Scientist: How does a binder grip a site that mixes a small hydrophobic patch with positive charges and a loop of exposed backbone? That is the problem posed by this N-acetyltransferase domain-containing protein from Porphyromonas.

The target sequence is: MEIVHIQELSTGIFEAMMNGKKVGELTYRKQGNNCWVVNHTEVAEQCKGQGIARLLVDAVVLYAKKNGYYILPVCSYVKALFNRVPEFQECLYKEEQ

The starting minibinder, of 90 residues, is: MSETDKEILKLAEEFEPMFKEAMKNGDEDMFKALLQIMWDEVGEAAGISSSDLAGIQRDFAKEVIENPGESSEAIMARHLDNIRAVKAAA

This is the structural model for those sequences.
């Protein structure tokens, strides 16, 4: 399985590909200079339960860490995963207090 | 009780406070997200795709919602034989 990242001017998408077919996606919109608002995660019904959603989150986290971006989770799955996985806190977007 | 069974029960215990908070807040999306994460981890511990556990996951979720005074660990304990049966049939 491969993850393909397509980045556009104000948005982006990570697509999960299995045997050349799209089986899942994660989308984000860009906000300000360094914040990616992750607002959607979806996996094809016949492919659920195979860890595809987690792989998509791993990919956006890895990319964000390497490139100096921070993630604001909006989608409940990504929020819950950020709460459970301490290593993701490094790239959690935090508003300045 | 196998080490796999113990790991599965520990997962239910760990997620219980988060289930309770999501239910208290009426946050269905968060409850569903937490279920998915926990059952993916249950599948990993048992060596089963979580898609093969979908029926058990659905029954577990219903029981958590309908029995707010019962611990999630106790609810999960009732499903250990069924999880094991799914593994054996795989």
């Amino acid at each position: 399985m491969e993850i393909v990242h397509i980045q556009e001017l104000s948005t982006g998408i990570f697509e999960a590909m299995m045997n050349g077919k799209k089986v899942g996606e994660l989308t984000y919109r860009k906000q300000g200079n360094n914040c990616w608002v992750v607002n959607h995660t979806e996996v094809a019904e016949q492919c659920k339960g195979q860890g595809i959603a987690r792989l998509l989150v791993d990919a956006v986290v890895l990319y964000a860490k390497k490139n100096g971006y921070y993630i604001l989770p909006v989608c409940s799955y990504v929020k819950a995963l950020f709460n459970r996985v301490p290593e993701f806190q490094e790239c959690l977007y935090k508003e300045e207090q | 009780m196998s080490e796999t069974d113990k790991e599965i029960l520990k997962l239910a215990e760990e997620f219980e406070p988060m289930f309770k908070e999501a239910m208290k807040n009426g946050d269905e999306d968060m409850f569903k997200a937490l279920l998915q994460i926990m059952w993916d981890e249950v599948g990993e511990a048992a060596g089963i795709s979580s898609s093969d556990l979908a029926g058990i996951q659905r029954d577990f979720a219903k029981e958590v919602i309908e029995n707010p005074g019962e611990s999630s660990e106790a609810i999960m304990a009732r499903h250990l034989d069924n999880i094991r049966a799914v593994k054996a049939a795989a």

Colleague: All the structures and binding outcomes here are computed predictions, not measurements. The binder's second helix lays Met30, Ala33, Leu34 and Ile37 across target Ser76, Tyr77, Lys79, Ala80 and Leu81. Binder Glu14 and Glu41 form salt bridges with target Arg84, while binder Ser49 and Ser50 hydrogen-bond to the backbone of target Gly49. Each step is made from, and compared with, the best design so far, the reference.

Scientist: What do Asp29→Glu, Glu41→His and Ser50→Thr do to the binder?

Colleague: They score far below the reference. No reliable pose emerges, so the new contacts are unknown. A mostly neutral histidine would replace Glu41's salt bridge to target Arg84 poorly, but the mutations beside target Ser76 and Gly49 may also contribute.

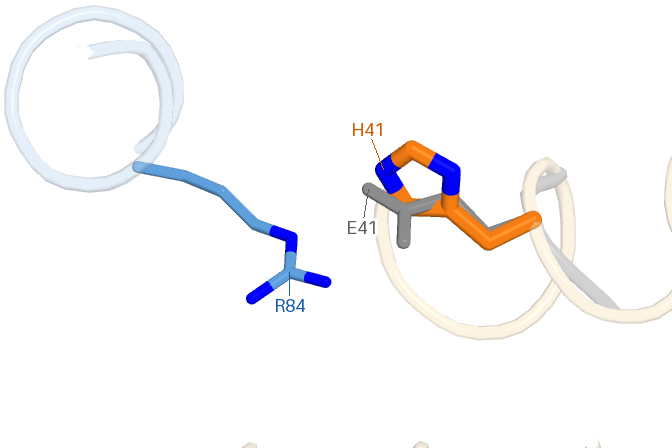
Glu41→His is overlaid on the reference pose near target Arg84, with the old side chain gray, the new one orange and target residues blue. In every panel, a dashed line is a polar contact in that particular model; the description keeps to bonds found in a majority of the models.

Scientist: And Met30→Glu, Glu41→Lys and Ser51→Trp?

Colleague: These are predicted to impair binding severely, and the binder's placement becomes uncertain. Lysine would face the like charge of target Arg84, glutamate replaces methionine's packing against target Lys79 and Ala80, and tryptophan adds bulk by the loop. Any of these could be responsible.

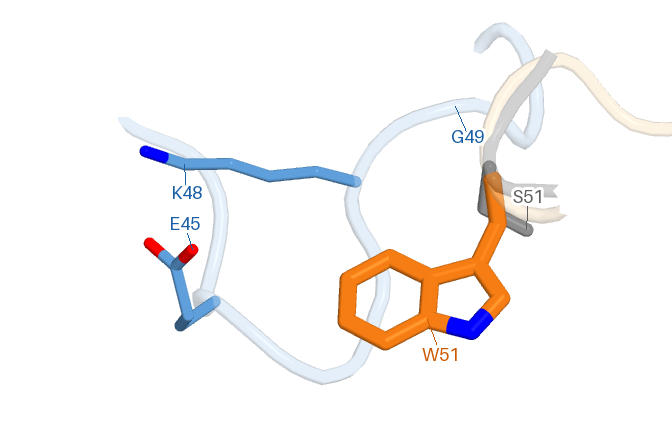
Ser51→Trp is overlaid on the reference pose near target Glu45, Lys48 and Gly49.

Scientist: What about Ser51→Thr, in the third helix?

Colleague: It scores above the reference and is carried forward. Serine only grazes target Lys48 and Gly49, whereas threonine rests against Lys48, plausibly because its extra methyl group suits the lysine's hydrocarbon stem. The gain comes despite binder Ala33 losing target Tyr77 and binder Ser49 losing its hydrogen bond to Gly49.

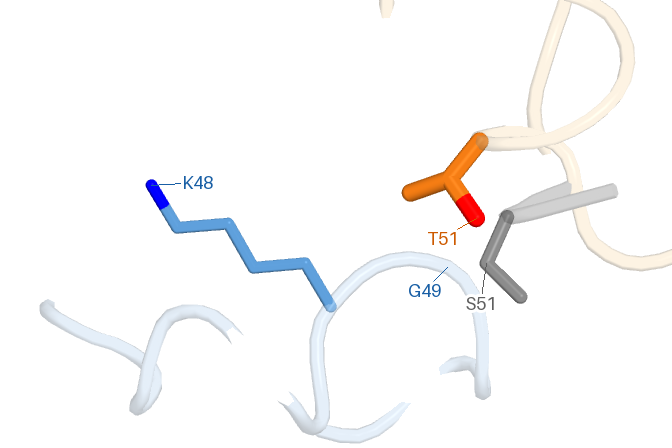
Ser51→Thr is shown with target Lys48 and Gly49.

Scientist: How does Ile37→Val fare, in the second helix?

Colleague: It falls far below the new reference. Isoleucine touches target Tyr77, Ala80 and Leu81, while valine, one carbon shorter, no longer reaches Ala80. Because alanine projects so little, the binder probably has to supply the length that fills this space.

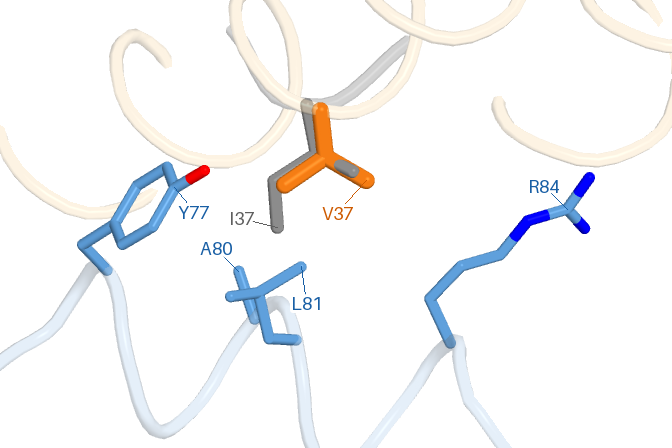
Ile37→Val is shown with target Tyr77, Ala80, Leu81 and Arg84.

Scientist: Take Leu11→Ile and Met18→His in the first helix, with Ala33→Lys.

Colleague: Predicted binding is much weaker, with no dependable pose. In the reference, Leu11 skims target Arg84, Met18 lies against Asn83 and Arg84, and Ala33 sits on Ser76. Histidine may lack methionine's flexible fit, or lysine may crowd the helix, but the effects cannot be separated.

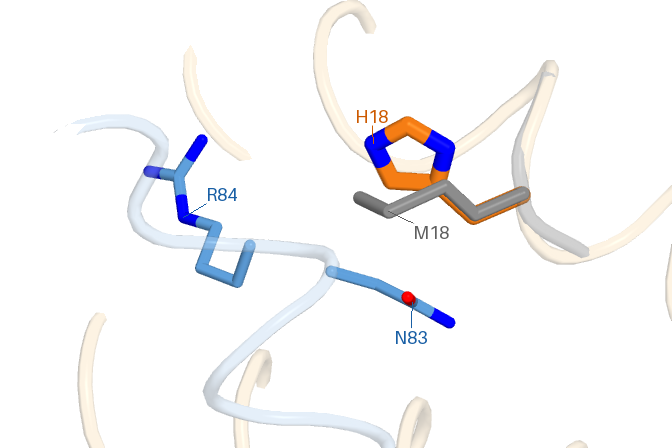
Met18→His is overlaid on the reference pose near target Asn83 and Arg84.

Scientist: What follows from Leu11→Met, Phe15→Leu and Leu34→Phe?

Colleague: That step scores far below the reference, and its geometry is uncertain. Binder Phe15 normally leans on target Arg84, and Leu34 on Ala80. Removing an aromatic ring from the first spot and adding one at the second might spoil the fit, even though every replacement is hydrophobic.

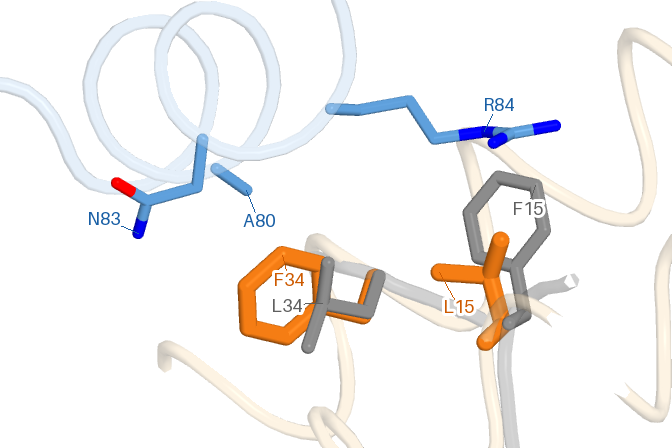
Leu34→Phe and Phe15→Leu are shown with target Ala80, Asn83 and Arg84.

Scientist: Suppose Phe15→Leu comes with Asp29→Gly and, in the binder's fourth helix, Ala77→Lys.

Colleague: The combination is predicted to impair binding greatly. Yet Leu15 still meets target Arg84, Gly29 still grazes Ser76, and binder position 77 has no stable contact either way. Binder Ser50 even gains a hydrogen bond to the backbone of target Lys48. The contacts do not explain the loss, though glycine could destabilize the second helix.

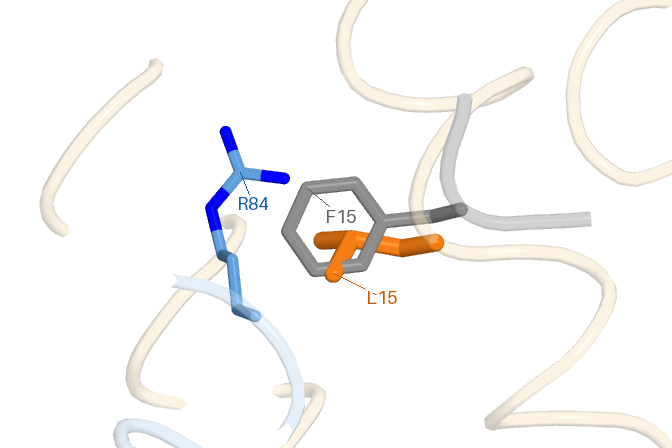
Phe15→Leu is shown with target Arg84.

Scientist: And Ser49→Tyr, in the loop before the binder's third helix?

Colleague: It scores below the reference. Serine lightly touches target Lys48 and Gly49, and tyrosine only brushes Gly49. Elsewhere, binder Met30 gains target Ser76 while Leu34 loses Ala80, suggesting that the ring shifts the binder without finding a surface of its own.

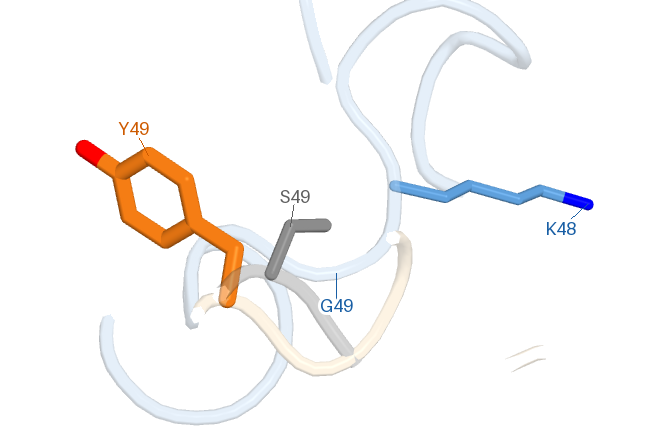
Ser49→Tyr is shown with target Lys48 and Gly49.

Scientist: What does Asp29→Glu do by itself?

Colleague: It lands far below the reference. Both acids make only glancing contact with target Ser76, and binder Ser50 and Thr51 gain hydrogen bonds to the target loop's backbone. The contacts leave this drop unexplained, but keeping the charge is evidently not enough at this position.

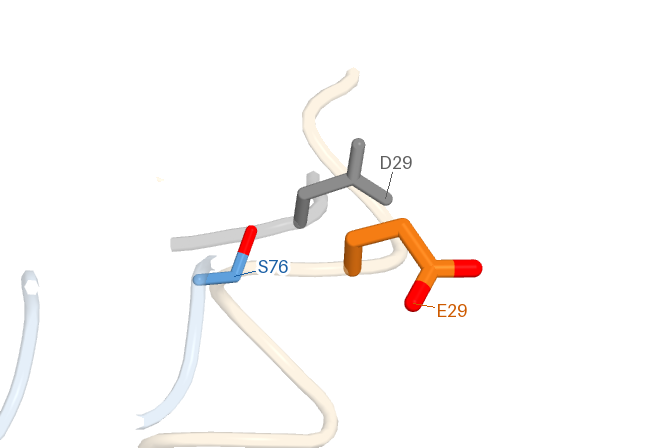
Asp29→Glu is shown with target Ser76.

Scientist: Then consider Leu11→Ile, Asp29→Glu and Leu34→Lys together.

Colleague: A large loss of binding is predicted, without a trustworthy pose. Lysine would put a charge where leucine covers the methyl group of target Ala80. However, Asp29→Glu is very costly alone, so the lysine's share is unknown.

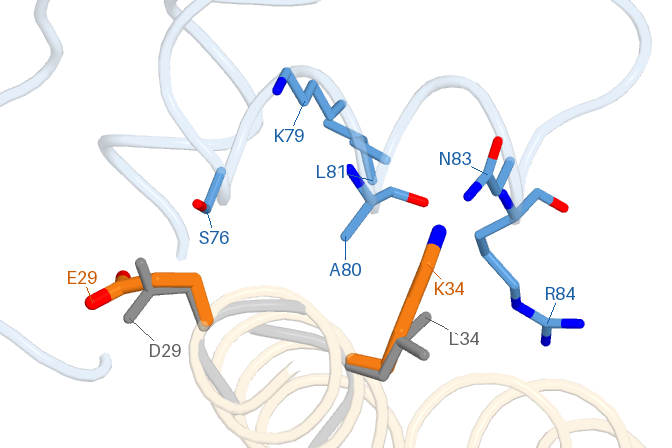
Leu34→Lys and Asp29→Glu are overlaid on the reference pose near target Ser76, Lys79, Ala80 and Arg84.

Scientist: How about Leu11→Val, Ala33→Phe and Ser50→Leu?

Colleague: This variant scores far below the reference and cannot be placed reliably. Binder Ala33 lies against target Ser76, and Ser50 just reaches Gly49. Much larger side chains at these spots might hold the surfaces apart, although neither mutation is tested alone.

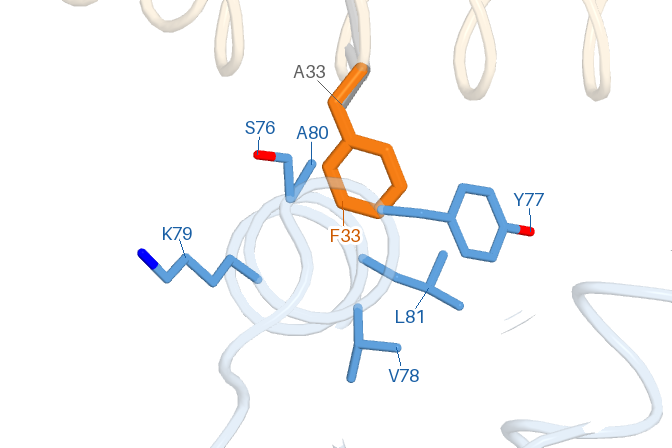
Ala33→Phe is overlaid on the reference pose near target Ser76 through Leu81.

Scientist: What comes of Leu34→His, Ser49→Tyr and Asp52→Tyr?

Colleague: They are predicted to improve binding, and all three join Thr51 in the reference. His34 keeps leucine's contact with target Ala80, and Tyr49 now rests on target Gln50, whose flat amide can suit an aromatic ring. Position 52, in the third helix, has no lasting target contact before or after. Binder Met30 adds target Ser76, and Ser50 hydrogen-bonds to the backbone of Gly49. Since Ser49→Tyr alone scores lower, its effect seems to depend on its companions, and no single mutation can take the credit.

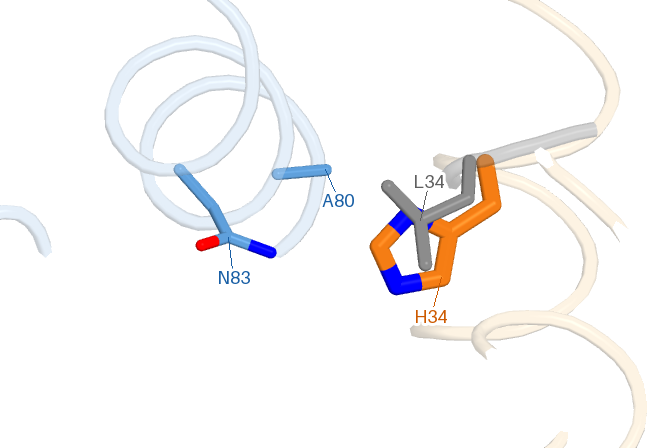
Leu34→His is shown with target Ala80 and Asn83.

Scientist: From there, what do Glu14→Asp, Gln36→Leu and Glu41→Ala do?

Colleague: They score far below the reference, leaving the pose unresolved. Both glutamates pair with target Arg84, and this step shortens one and removes the other's charge. That is a plausible cause, though replacing Gln36, which lies against target Tyr77, could matter too.

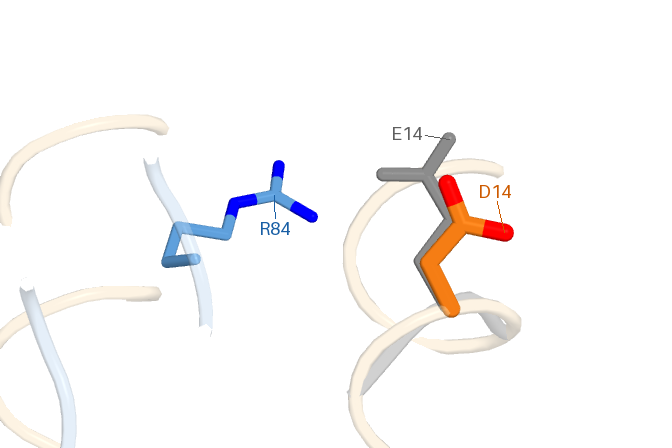
Glu14→Asp is overlaid on the reference pose near target Arg84.

Scientist: And Leu11→His alone?

Colleague: It scores about level with the reference, which stays as it is. Histidine turns leucine's faint contact with target Arg84 into a hydrogen bond. That bond may only repay the cost of taking polar groups out of water.

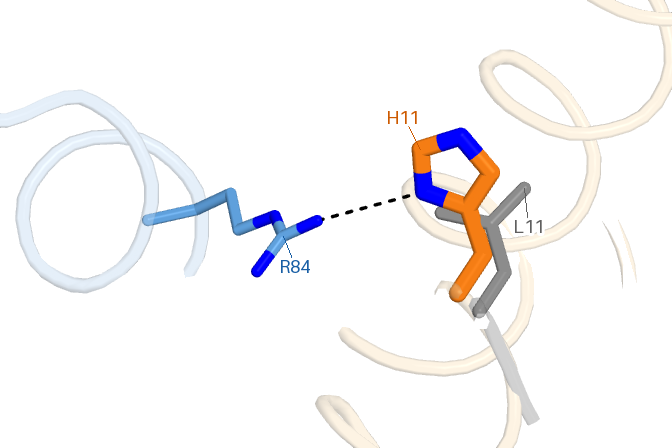
Leu11→His is shown with target Arg84.

Scientist: What happens with Leu11→Met, Asp29→Val and Gln36→Met?

Colleague: Predicted binding drops sharply. Met11 loses the marginal contact with target Arg84, Val29 still brushes Ser76, and Met36 keeps glutamine's place against Tyr77. Such small differences explain little. Valine's poor fit to helices and the sensitivity of position 29 make that mutation a suspect, but no more.

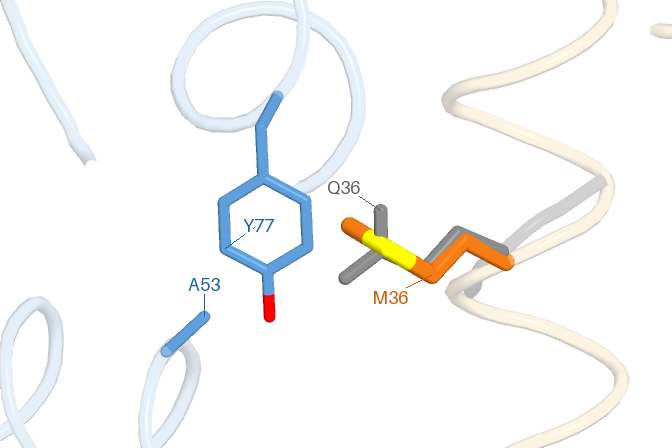
Gln36→Met is shown with target Ala53 and Tyr77.

Scientist: What if His34→Leu and Tyr49→Ser restore the original residues, alongside Ala46→Val?

Colleague: Predicted binding is essentially unchanged, so the reference keeps His34 and Tyr49. Leu34 still covers target Ala80, and Ser49 trades tyrosine's packing on Gln50 for hydrogen bonds to the backbone of Lys48 and Gly49. Val46, like alanine, has no stable target contact. Binder Met18 gains packing on target Asn83 and Arg84, and Thr51 on Lys48, while Met30 loses Ser76 and Ser50 and Thr51 lose some bonding to Gly49. These exchanges may cancel. The retained Tyr52 may also matter indirectly, though it is never isolated.

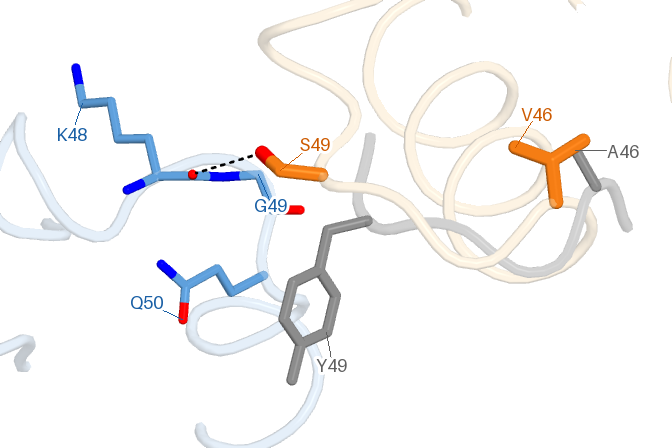
Tyr49→Ser and Ala46→Val are shown with target Lys48, Gly49 and Gln50.

Scientist: How does Ile37→Gln compare?

Colleague: It scores far below the reference, with no convincing pose. A polar amide would face target Tyr77, Ala80 and Leu81 in place of a hydrocarbon. Together with the valine result, this suggests that the position needs both nonpolar character and sufficient size.

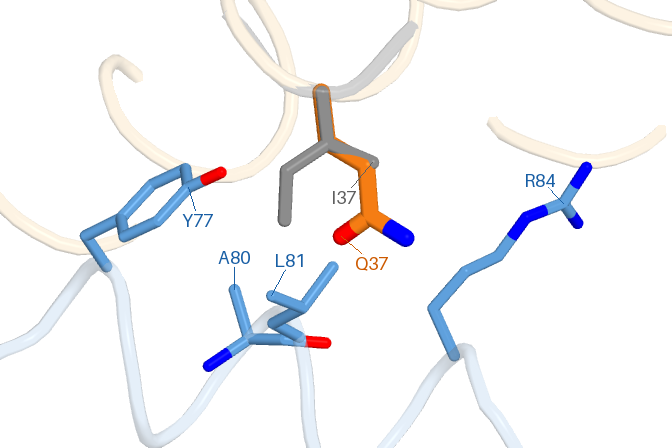
Ile37→Gln is overlaid on the reference pose near target Tyr77, Ala80, Leu81 and Arg84.

Scientist: And Met30→Tyr, in the same helix?

Colleague: It is predicted to impair binding heavily. Methionine stretches across target Ser76, Lys79 and Ala80, whereas tyrosine gives these up and merely grazes Asn83. A rigid ring apparently cannot follow the surface as the flexible chain does.

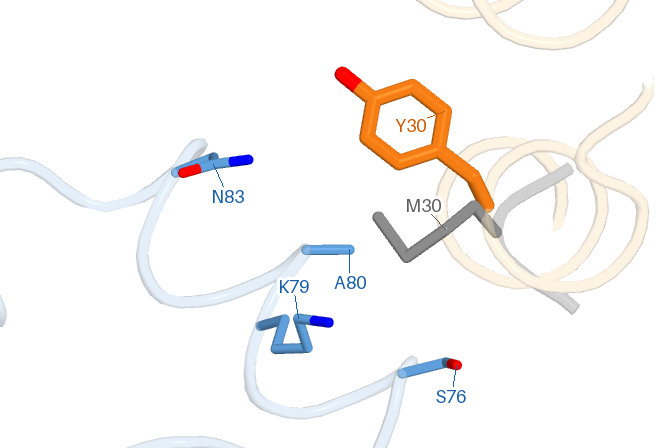
Met30→Tyr is shown with target Ser76, Lys79, Ala80 and Asn83.

Scientist: Which design is best overall?

Colleague: The one carrying Leu34→His, Ser49→Tyr, Ser51→Thr and Asp52→Tyr. It scores far above the start, and its interface is predicted with confidence.

Its sequence is: MSETDKEILKLAEEFEPMFKEAMKNGDEDMFKAHLQIMWDEVGEAAGIYSTYLAGIQRDFAKEVIENPGESSEAIMARHLDNIRAVKAAA

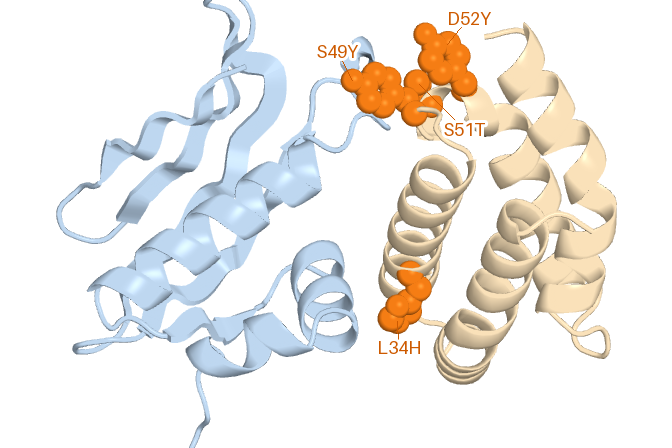
The whole final complex is shown with the target pale blue, the binder pale orange and the side chains that differ from the start as orange spheres.

Scientist: So what does this target want from a binder?

Colleague: The predictions favor a close fit around target Ala80, with the clearest evidence for a full-sized hydrophobic Ile37 and a flexible Met30 on the binder. Position 34 accepts leucine or histidine, while small Ala33 and Gln36 cover target Ser76 and Tyr77. Target Arg84 appears best served by binder Glu14 and Glu41, with aromatic Phe15 alongside, although that evidence comes from combined mutations. At the target loop from Lys48 to Gln50, the favored arrangement has binder Thr51 and backbone hydrogen bonding from Ser50, with serine or tyrosine at position 49 depending on context.

The predictions argue against shortening Ile37 or making it polar, putting tyrosine at position 30, or replacing Asp29, however slight its contact looks. More tentatively, they disfavor bulk at position 33 and removing the acids that face target Arg84.